The target is an ABM domain-containing protein: MALKLIAEDFIQPDCIDSVLPLYQELVEKTRTEAGCIAYDLYHDHKQIGHFVFIEEWVDRSALERHVQSEHFQRLVPQIDQYQTQAGRFTHLHGFETLLPNKEDQ

The starting binder is a nanobody (VHH): EVQLVESGGGVVQPGGSLRLSCAASGFTISNRWLYWYRQAAGIERELIASINPDDTTKYVDSVKGRFTISRDNSENTMYLQMNSLRAEDTGLYYCATFIFSDTIANTVWGQGTLVTVSS

Modelled complex:
């Protein structure tokens, strides 16, 4: 089952120029991974330093391989030194999973 | 309660050696990417050495051949053997790893251990 998730970083505004090349490499390399359906990075236009990844993976194994990849492990700790707070990580499900399943009746 | 604690820093003369330790608690270091960073005064932290889950190691050029990263899964501890130390190796040394679970996805850092290389 495909995974959809949001990952949020909170970067010190003065350090944004330092993280941009790290983010660029992270996005470029992540998009080449087998099992990466989508890996898109956005910045929040109303909150300086708030960056949001919108990600989709074919399954949990693909996400776990991403976390263990050379580029993730080299780049993410370097980005994290500039965070003002711990990042936020949210797994998402389609709202339809909350609906009653008619086939169970 | 995941934690990394560095130790083994101190004052040494140029050409000397130190062995740094990074003890992990609240998680196991097996099958993880583990890192050493250093930070000299007024400079951003620099990644200097890594060991991956299959024990392949990588080093930045400035420490290659002088530093050796290793891990001991039975002690739940990572090491950095530093030989032929130079004045430019002076700084705070941090170990790091990324922890991933259903509820957390963050880098864990130790507090740092100070290495001073001076004559």
């Amino acid at each position: 089952m495909a995974l959809k998730l949001i990952a949020e970083d909170f970067i010190q505004p003065d350090c944004i120029d330092s993280v941009l090349p790290l983010y660029q490499e992270l996005v470029e390399k992540t998009r080449t991974e087998a099992g990466c359906i989508a890996y898109d990075l956005y910045h929040d236009h109303k909150q300086i330093g708030h960056f949001v990844f919108i990600e989709e993976w074919v399954d949990r194994s693909a996400l776990e391989r991403h976390v263990q990849s050379e580029h993730f492990q080299r780049l993410v700790p370097q980005i994290d030194q500039y965070q003002t707070q711990a990042g936020r990580f949210t797994h998402l499900h389609g709202f339809e999973t909350l609906l009653p399943n008619k086939e169970d009746q | 309660e995941v934690q990394l604690v560095e130790s083994g820093g101190g004052v040494v003369q140029p050409g000397g050696s130190l062995r740094l330790s990074c003890a992990a608690s609240g998680f196991t270091i097996s099958n993880r990417w583990l890192y050493w960073y250093r930070q000299a005064a007024g400079i951003e932290r620099e990644l200097i050495a890594s060991i991956n889950p299959d024990d392949t190691t990588k080093y930045v050029d400035s420490v290659k051949g002088r530093f050796t990263i290793s891990r001991d899964n039975s002690e739940n501890t990572m090491y950095l053997q530093m030989n032929s130390l130079r004045a430019e190796d002076t700084g705070l040394y941090y170990c790091a790893t990324f922890i991933f679970s259903d509820t957390i996805a963050n880098t864990v850092w130790g507090q740092g251990t100070l290495v001073t290389v001076s004559s």

The site is largely helical. On the target, Leu63, Val67, Phe72, Val76 and Pro77 form a nonpolar surface with Phe89 from a strand, accompanied by polar residues such as Arg60, Glu70, Gln73 and Asp80. The nanobody meets this site with its three binding loops, CDR1 to CDR3, and part of its framework. Residues are numbered sequentially along each chain, not by an antibody scheme.

All structures and outcomes here are computed, with effects judged from the modelled interface rather than measured. Each design is made from, and compared with, the best design so far.

## Design 1: D102G

D102G, in CDR3, is predicted to diminish binding. Asp102 forms a salt bridge with the target's Arg60, and the glycine variant cannot be placed reliably on the target. Glycine removes the charge and makes the loop more flexible, and either change could be responsible.

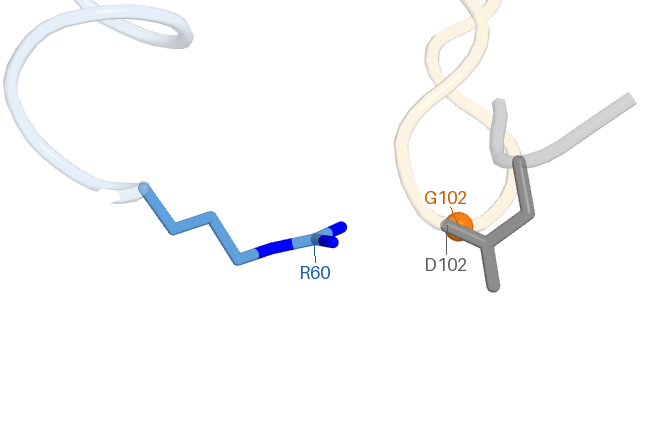
D102G beside the target's Arg60, with the old side chain in gray, the new residue in orange and the target in blue. Dashes in these pictures mark polar contacts in a single prediction; some don't hold up in repeat predictions, and the text doesn't count them.

## Design 2: W33H

W33H, in CDR1, is computed to be strongly unfavorable. Trp33 lies against the target's Gln68, Glu70 and Gln73 and hydrogen-bonds to the Gln68 backbone. With histidine, the binding mode is uncertain. Its smaller, more polar ring probably covers too little of this surface.

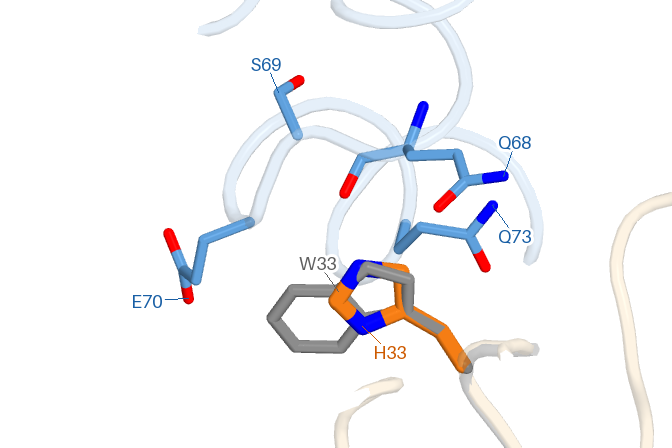
W33H with the target's Gln68, Ser69, Glu70 and Gln73.

## Design 3: F98S, F100V, N106S, T107I

Together, the CDR3 mutations F98S, F100V, N106S and T107I are predicted to be deleterious. Phe98 rests on the target's Val67, Phe72 and Val76, and Phe100 on its Leu63, Val67 and Phe89. Asn106 and Thr107 hydrogen-bond to the target's Gly87 backbone and Asp80, respectively. The variant yields no dependable complex. Losing two aromatic rings is a plausible cause, but no single mutation can be blamed.

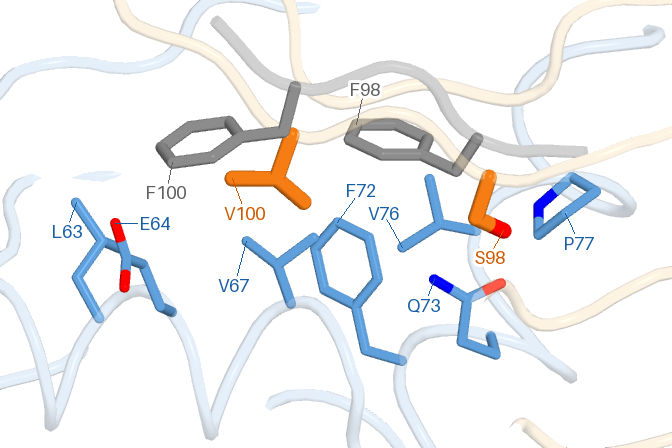
F100V and F98S among target residues including Leu63, Val67, Phe72 and Val76.

## Design 4: P53V

P53V, in CDR2, is predicted to be neutral. Proline and valine both only graze the target's Gln68, so there seems to be little to gain or lose. The mutation is not kept.

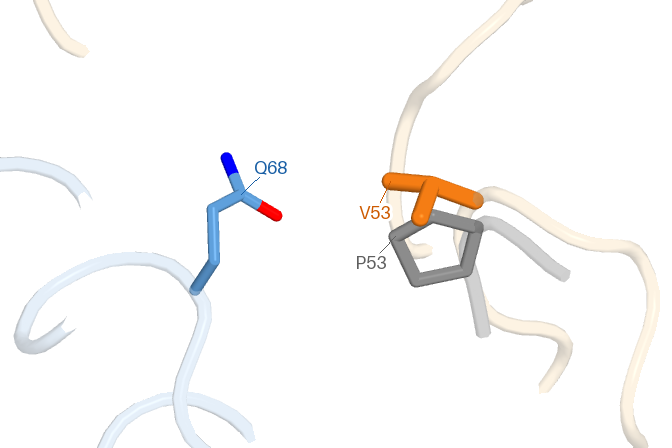
P53V near the target's Gln68.

## Design 5: W33Y

Predicted binding is essentially unchanged by W33Y. Tyrosine keeps the hydrogen bond to the target's Gln68 backbone and the contact with Gln73, but no longer packs against Gln68 or Glu70. Elsewhere, the binder's Phe100 picks up the target's Arg60, while its Tyr37 leaves the target's Gln78. Tyrosine appears large enough to stand in for tryptophan, but offers no advantage, so Trp33 stays.

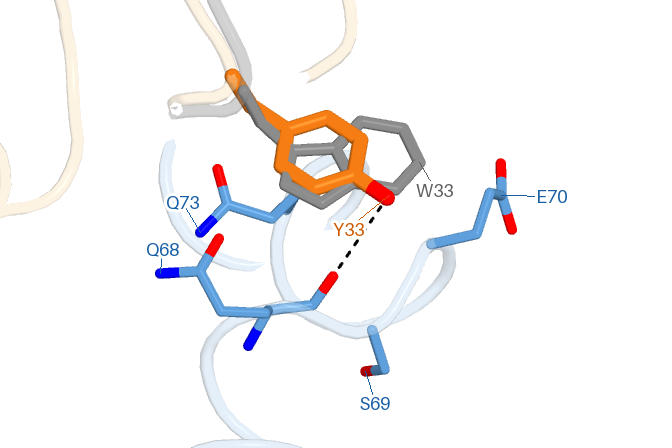
W33Y with the target's Gln68, Ser69, Glu70 and Gln73.

## Design 6: T107V

T107V, in CDR3, is predicted to diminish binding sharply. Thr107 touches the target's Pro77 and Asp80, hydrogen-bonding to Asp80 through both side chain and backbone. The valine variant has no trustworthy placement. Valine is nearly the same shape, with a methyl in place of the hydroxyl, which suggests that Asp80 needs a polar partner.

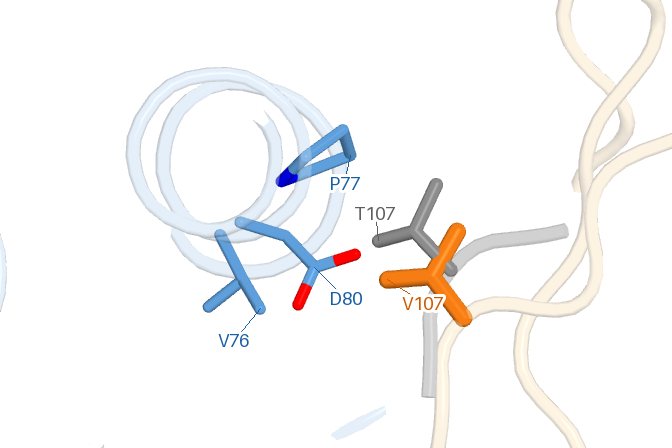
T107V with the target's Val76, Pro77 and Asp80.

## Design 7: F98Y

F98Y, in CDR3, is predicted to boost binding. Tyrosine sits against the same target residues as phenylalanine: Val67, Phe72 and Val76. It preserves the ring and adds a hydroxyl, but the contacts do not explain the gain. This becomes the best design so far, and Tyr98 is carried forward.

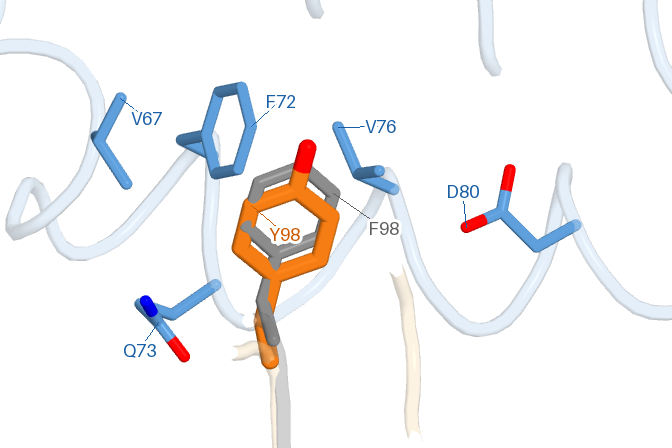
F98Y with the target's Val67, Phe72, Gln73, Val76 and Asp80.

## Design 8: F100L

F100L is computed to be unfavorable. Leucine holds on to the target's Leu63 and Val67 but loses Phe89. Being nonpolar is apparently not enough at this CDR3 position, where the longer reach of the ring may matter.

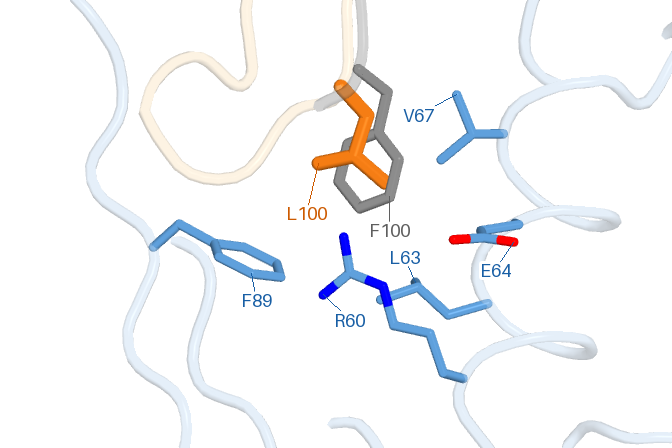
F100L among target residues including Leu63, Val67 and Phe89.

## Design 9: F100E

F100E is predicted to be deleterious. It replaces the ring that meets the target's Leu63, Val67 and Phe89 with a charged group, and no clear binding mode emerges. Burying a carboxylate against nonpolar residues means stripping away its water, a likely cost here.

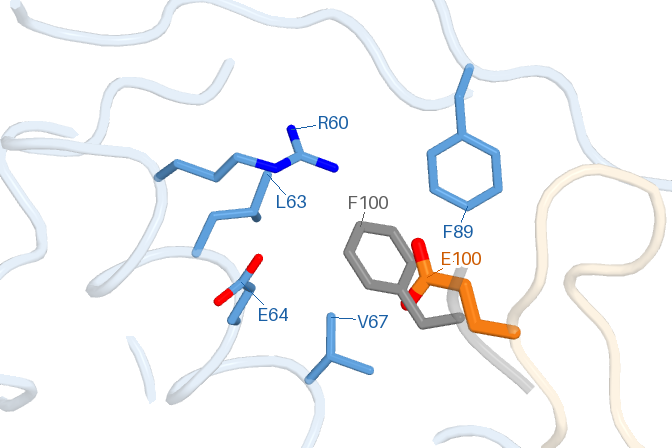
F100E with the target's Arg60, Leu63, Glu64, Val67 and Phe89.

## Design 10: W33Y

With Tyr98 now present, W33Y is again predicted to be neutral. Tyr33 loses the hydrogen bond to the target's Gln68, keeps Glu70 and Gln73, and adds Ser69. The binder's Tyr35 also gains packing and a hydrogen bond at the target's Arg74, and its Trp109 meets the target's Pro77. These changes seem to balance, and Trp33 is retained.

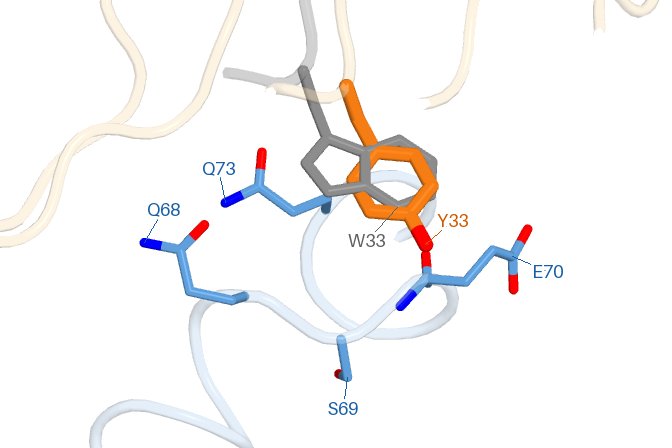
W33Y beside the target's Gln68, Ser69, Glu70 and Gln73.

## Design 11: N31D, W33I, Y35A, D102N

The combination of N31D, W33I and Y35A in CDR1 with D102N in CDR3 is computed to be highly unfavorable. Asn31 only brushes the target's Gln68, but Trp33 and Tyr35 both press against its Gln73 and hydrogen-bond to its backbone, and Asp102 pairs with its Arg60. With two rings and that charge gone, the complex cannot be modelled with confidence. The individual effects cannot be separated.

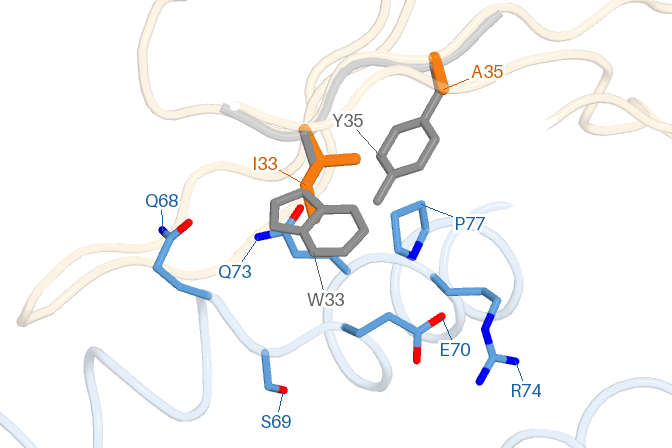
W33I and Y35A with target residues including Gln68, Glu70, Gln73 and Arg74.

## Design 12: Y98W

Y98W is predicted to diminish binding greatly. Tyr98 fits against the target's Val67, Phe72 and Val76, whereas the tryptophan variant finds no convincing fit. The double ring may be too bulky for this space.

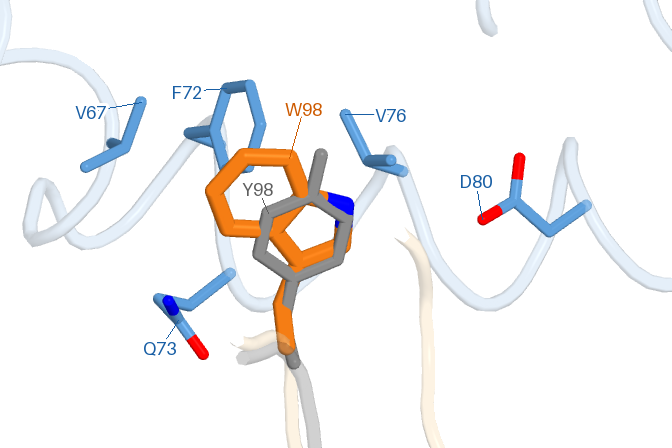
Y98W among target residues including Val67, Phe72 and Val76.

## Design 13: Y98K

Y98K is predicted to be strongly deleterious, and leaves the binder's placement in doubt. A flexible, charged lysine is probably a poor substitute for a flat ring against the target's nonpolar Val67, Phe72 and Val76.

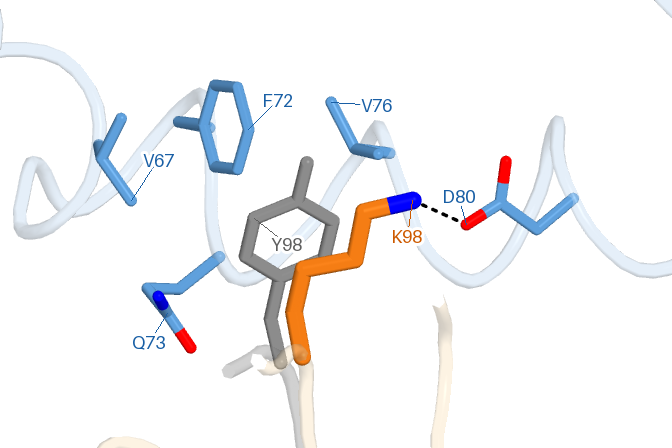
Y98K with the target's Val67, Phe72, Gln73, Val76 and Asp80.

## Design 14: W33I

On its own, W33I is computed to be very unfavorable. Isoleucine lacks both the broad face that Trp33 lays on the target's Glu70 and Gln73 and the donor for its hydrogen bond to Gln68. No reliable complex results. Taken with histidine and tyrosine, this points to a need for a large aromatic side chain.

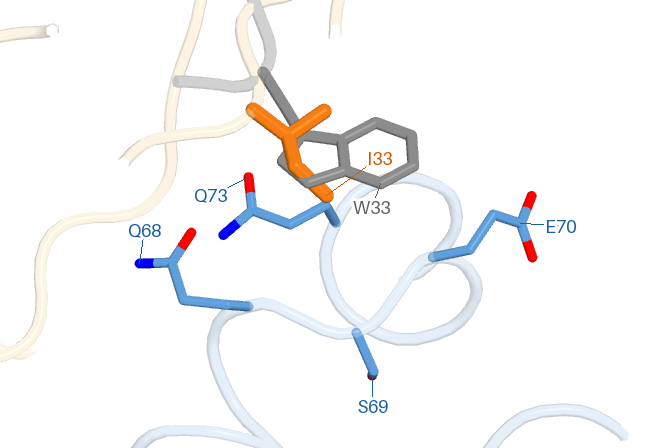
W33I with the target's Gln68, Ser69, Glu70 and Gln73.

## Design 15: Y35F

Y35F, in CDR1, is predicted to boost binding substantially. The ring still lies against the target's Gln73, while the hydrogen bond to that residue's backbone disappears. The contacts alone do not account for the gain. One possibility is that burying the hydroxyl costs more than its hydrogen bond repays. Phe35 joins Tyr98 in the best design so far.

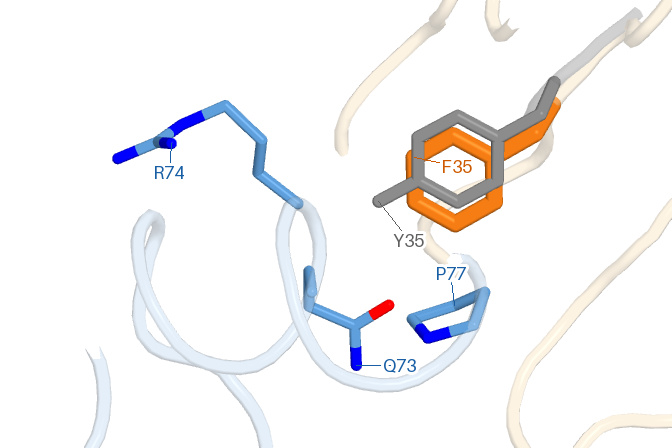
Y35F with the target's Gln73, Arg74 and Pro77.

## Design 16: P53T, I104L, A105L, T107K

P53T in CDR2, combined with I104L, A105L and T107K in CDR3, is predicted to be beneficial. Thr53 makes no lasting contact, whereas proline skims the target's Gln68. Leu104 reaches the target's Leu63, Phe89 and His91, where isoleucine has no stable partner. Leu105 exchanges alanine's contact with the target's Phe89 for Val67 and Phe72. Lys107 replaces threonine's packing and hydrogen bonding with a salt bridge to the target's Asp80, which thus keeps a polar partner.

The nanobody also shifts. Its Trp33 gains the target's Arg74 and loses the Gln68 hydrogen bond. Its Phe35 moves from the target's Gln73 to Pro77, and its Tyr37 leaves the target's Gln78 and hydrogen-bonds to the Pro77 backbone. Broader nonpolar coverage and the charge pair may both help, but the credit belongs to the set, and all four mutations are kept.

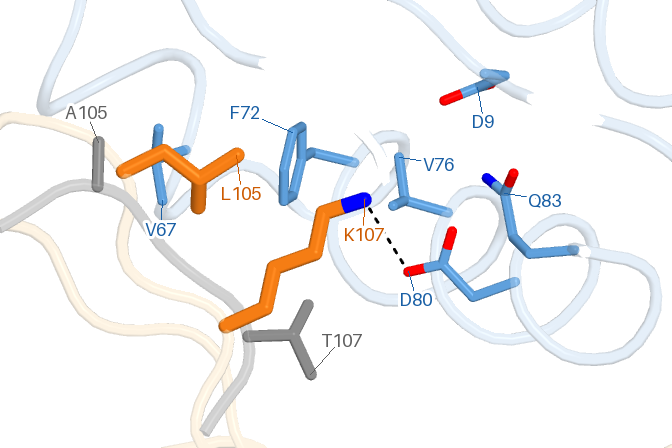
T107K and A105L with target residues including Val67, Phe72, Val76 and Asp80.

## What the predictions favor

The best design overall carries Y35F, P53T, F98Y, I104L, A105L and T107K. Its interface is modelled with confidence, and it is predicted to bind much better than the starting nanobody.

Its sequence is: EVQLVESGGGVVQPGGSLRLSCAASGFTISNRWLFWYRQAAGIERELIASINTDDTTKYVDSVKGRFTISRDNSENTMYLQMNSLRAEDTGLYYCATYIFSDTLLNKVWGQGTLVTVSS

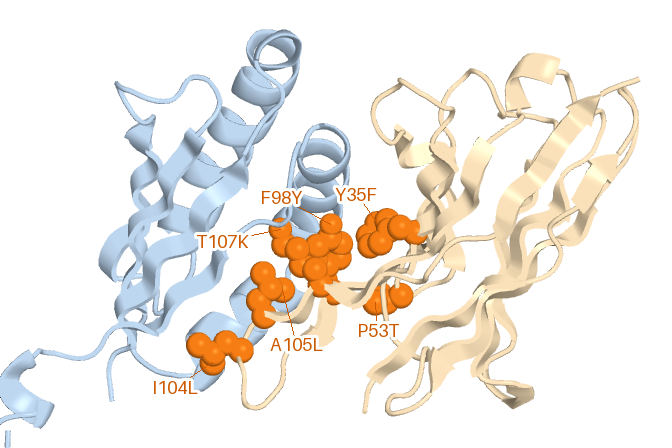
The final complex, with the target in pale blue, the binder in pale orange and side chains that differ from the start as orange spheres.

The predictions favor a CDR3 that covers the target's nonpolar surface with well-sized side chains. Binder position 98 does best with tyrosine, which in the final model lies on the target's Phe72, Val76 and Pro77 and hydrogen-bonds to Asp80. Position 100 prefers phenylalanine against the target's Leu63 and Val67. Leucines at 104 and 105 extend this coverage, although they are tested only as part of a group. Position 107 appears to need a polar partner for the target's Asp80, such as threonine or lysine, and aspartate is preferred to glycine at 102.

In CDR1, the predictions favor tryptophan or tyrosine at 33, over the target's Gln73, and phenylalanine at 35, which joins the framework's Tyr37 and Leu47 around the target's Pro77. Binder position 53 seems to matter little. The changes they weigh against are histidine or isoleucine at 33, a bulkier ring or lysine at 98, leucine or glutamate at 100, and a nonpolar side chain at 107 facing the target's Asp80.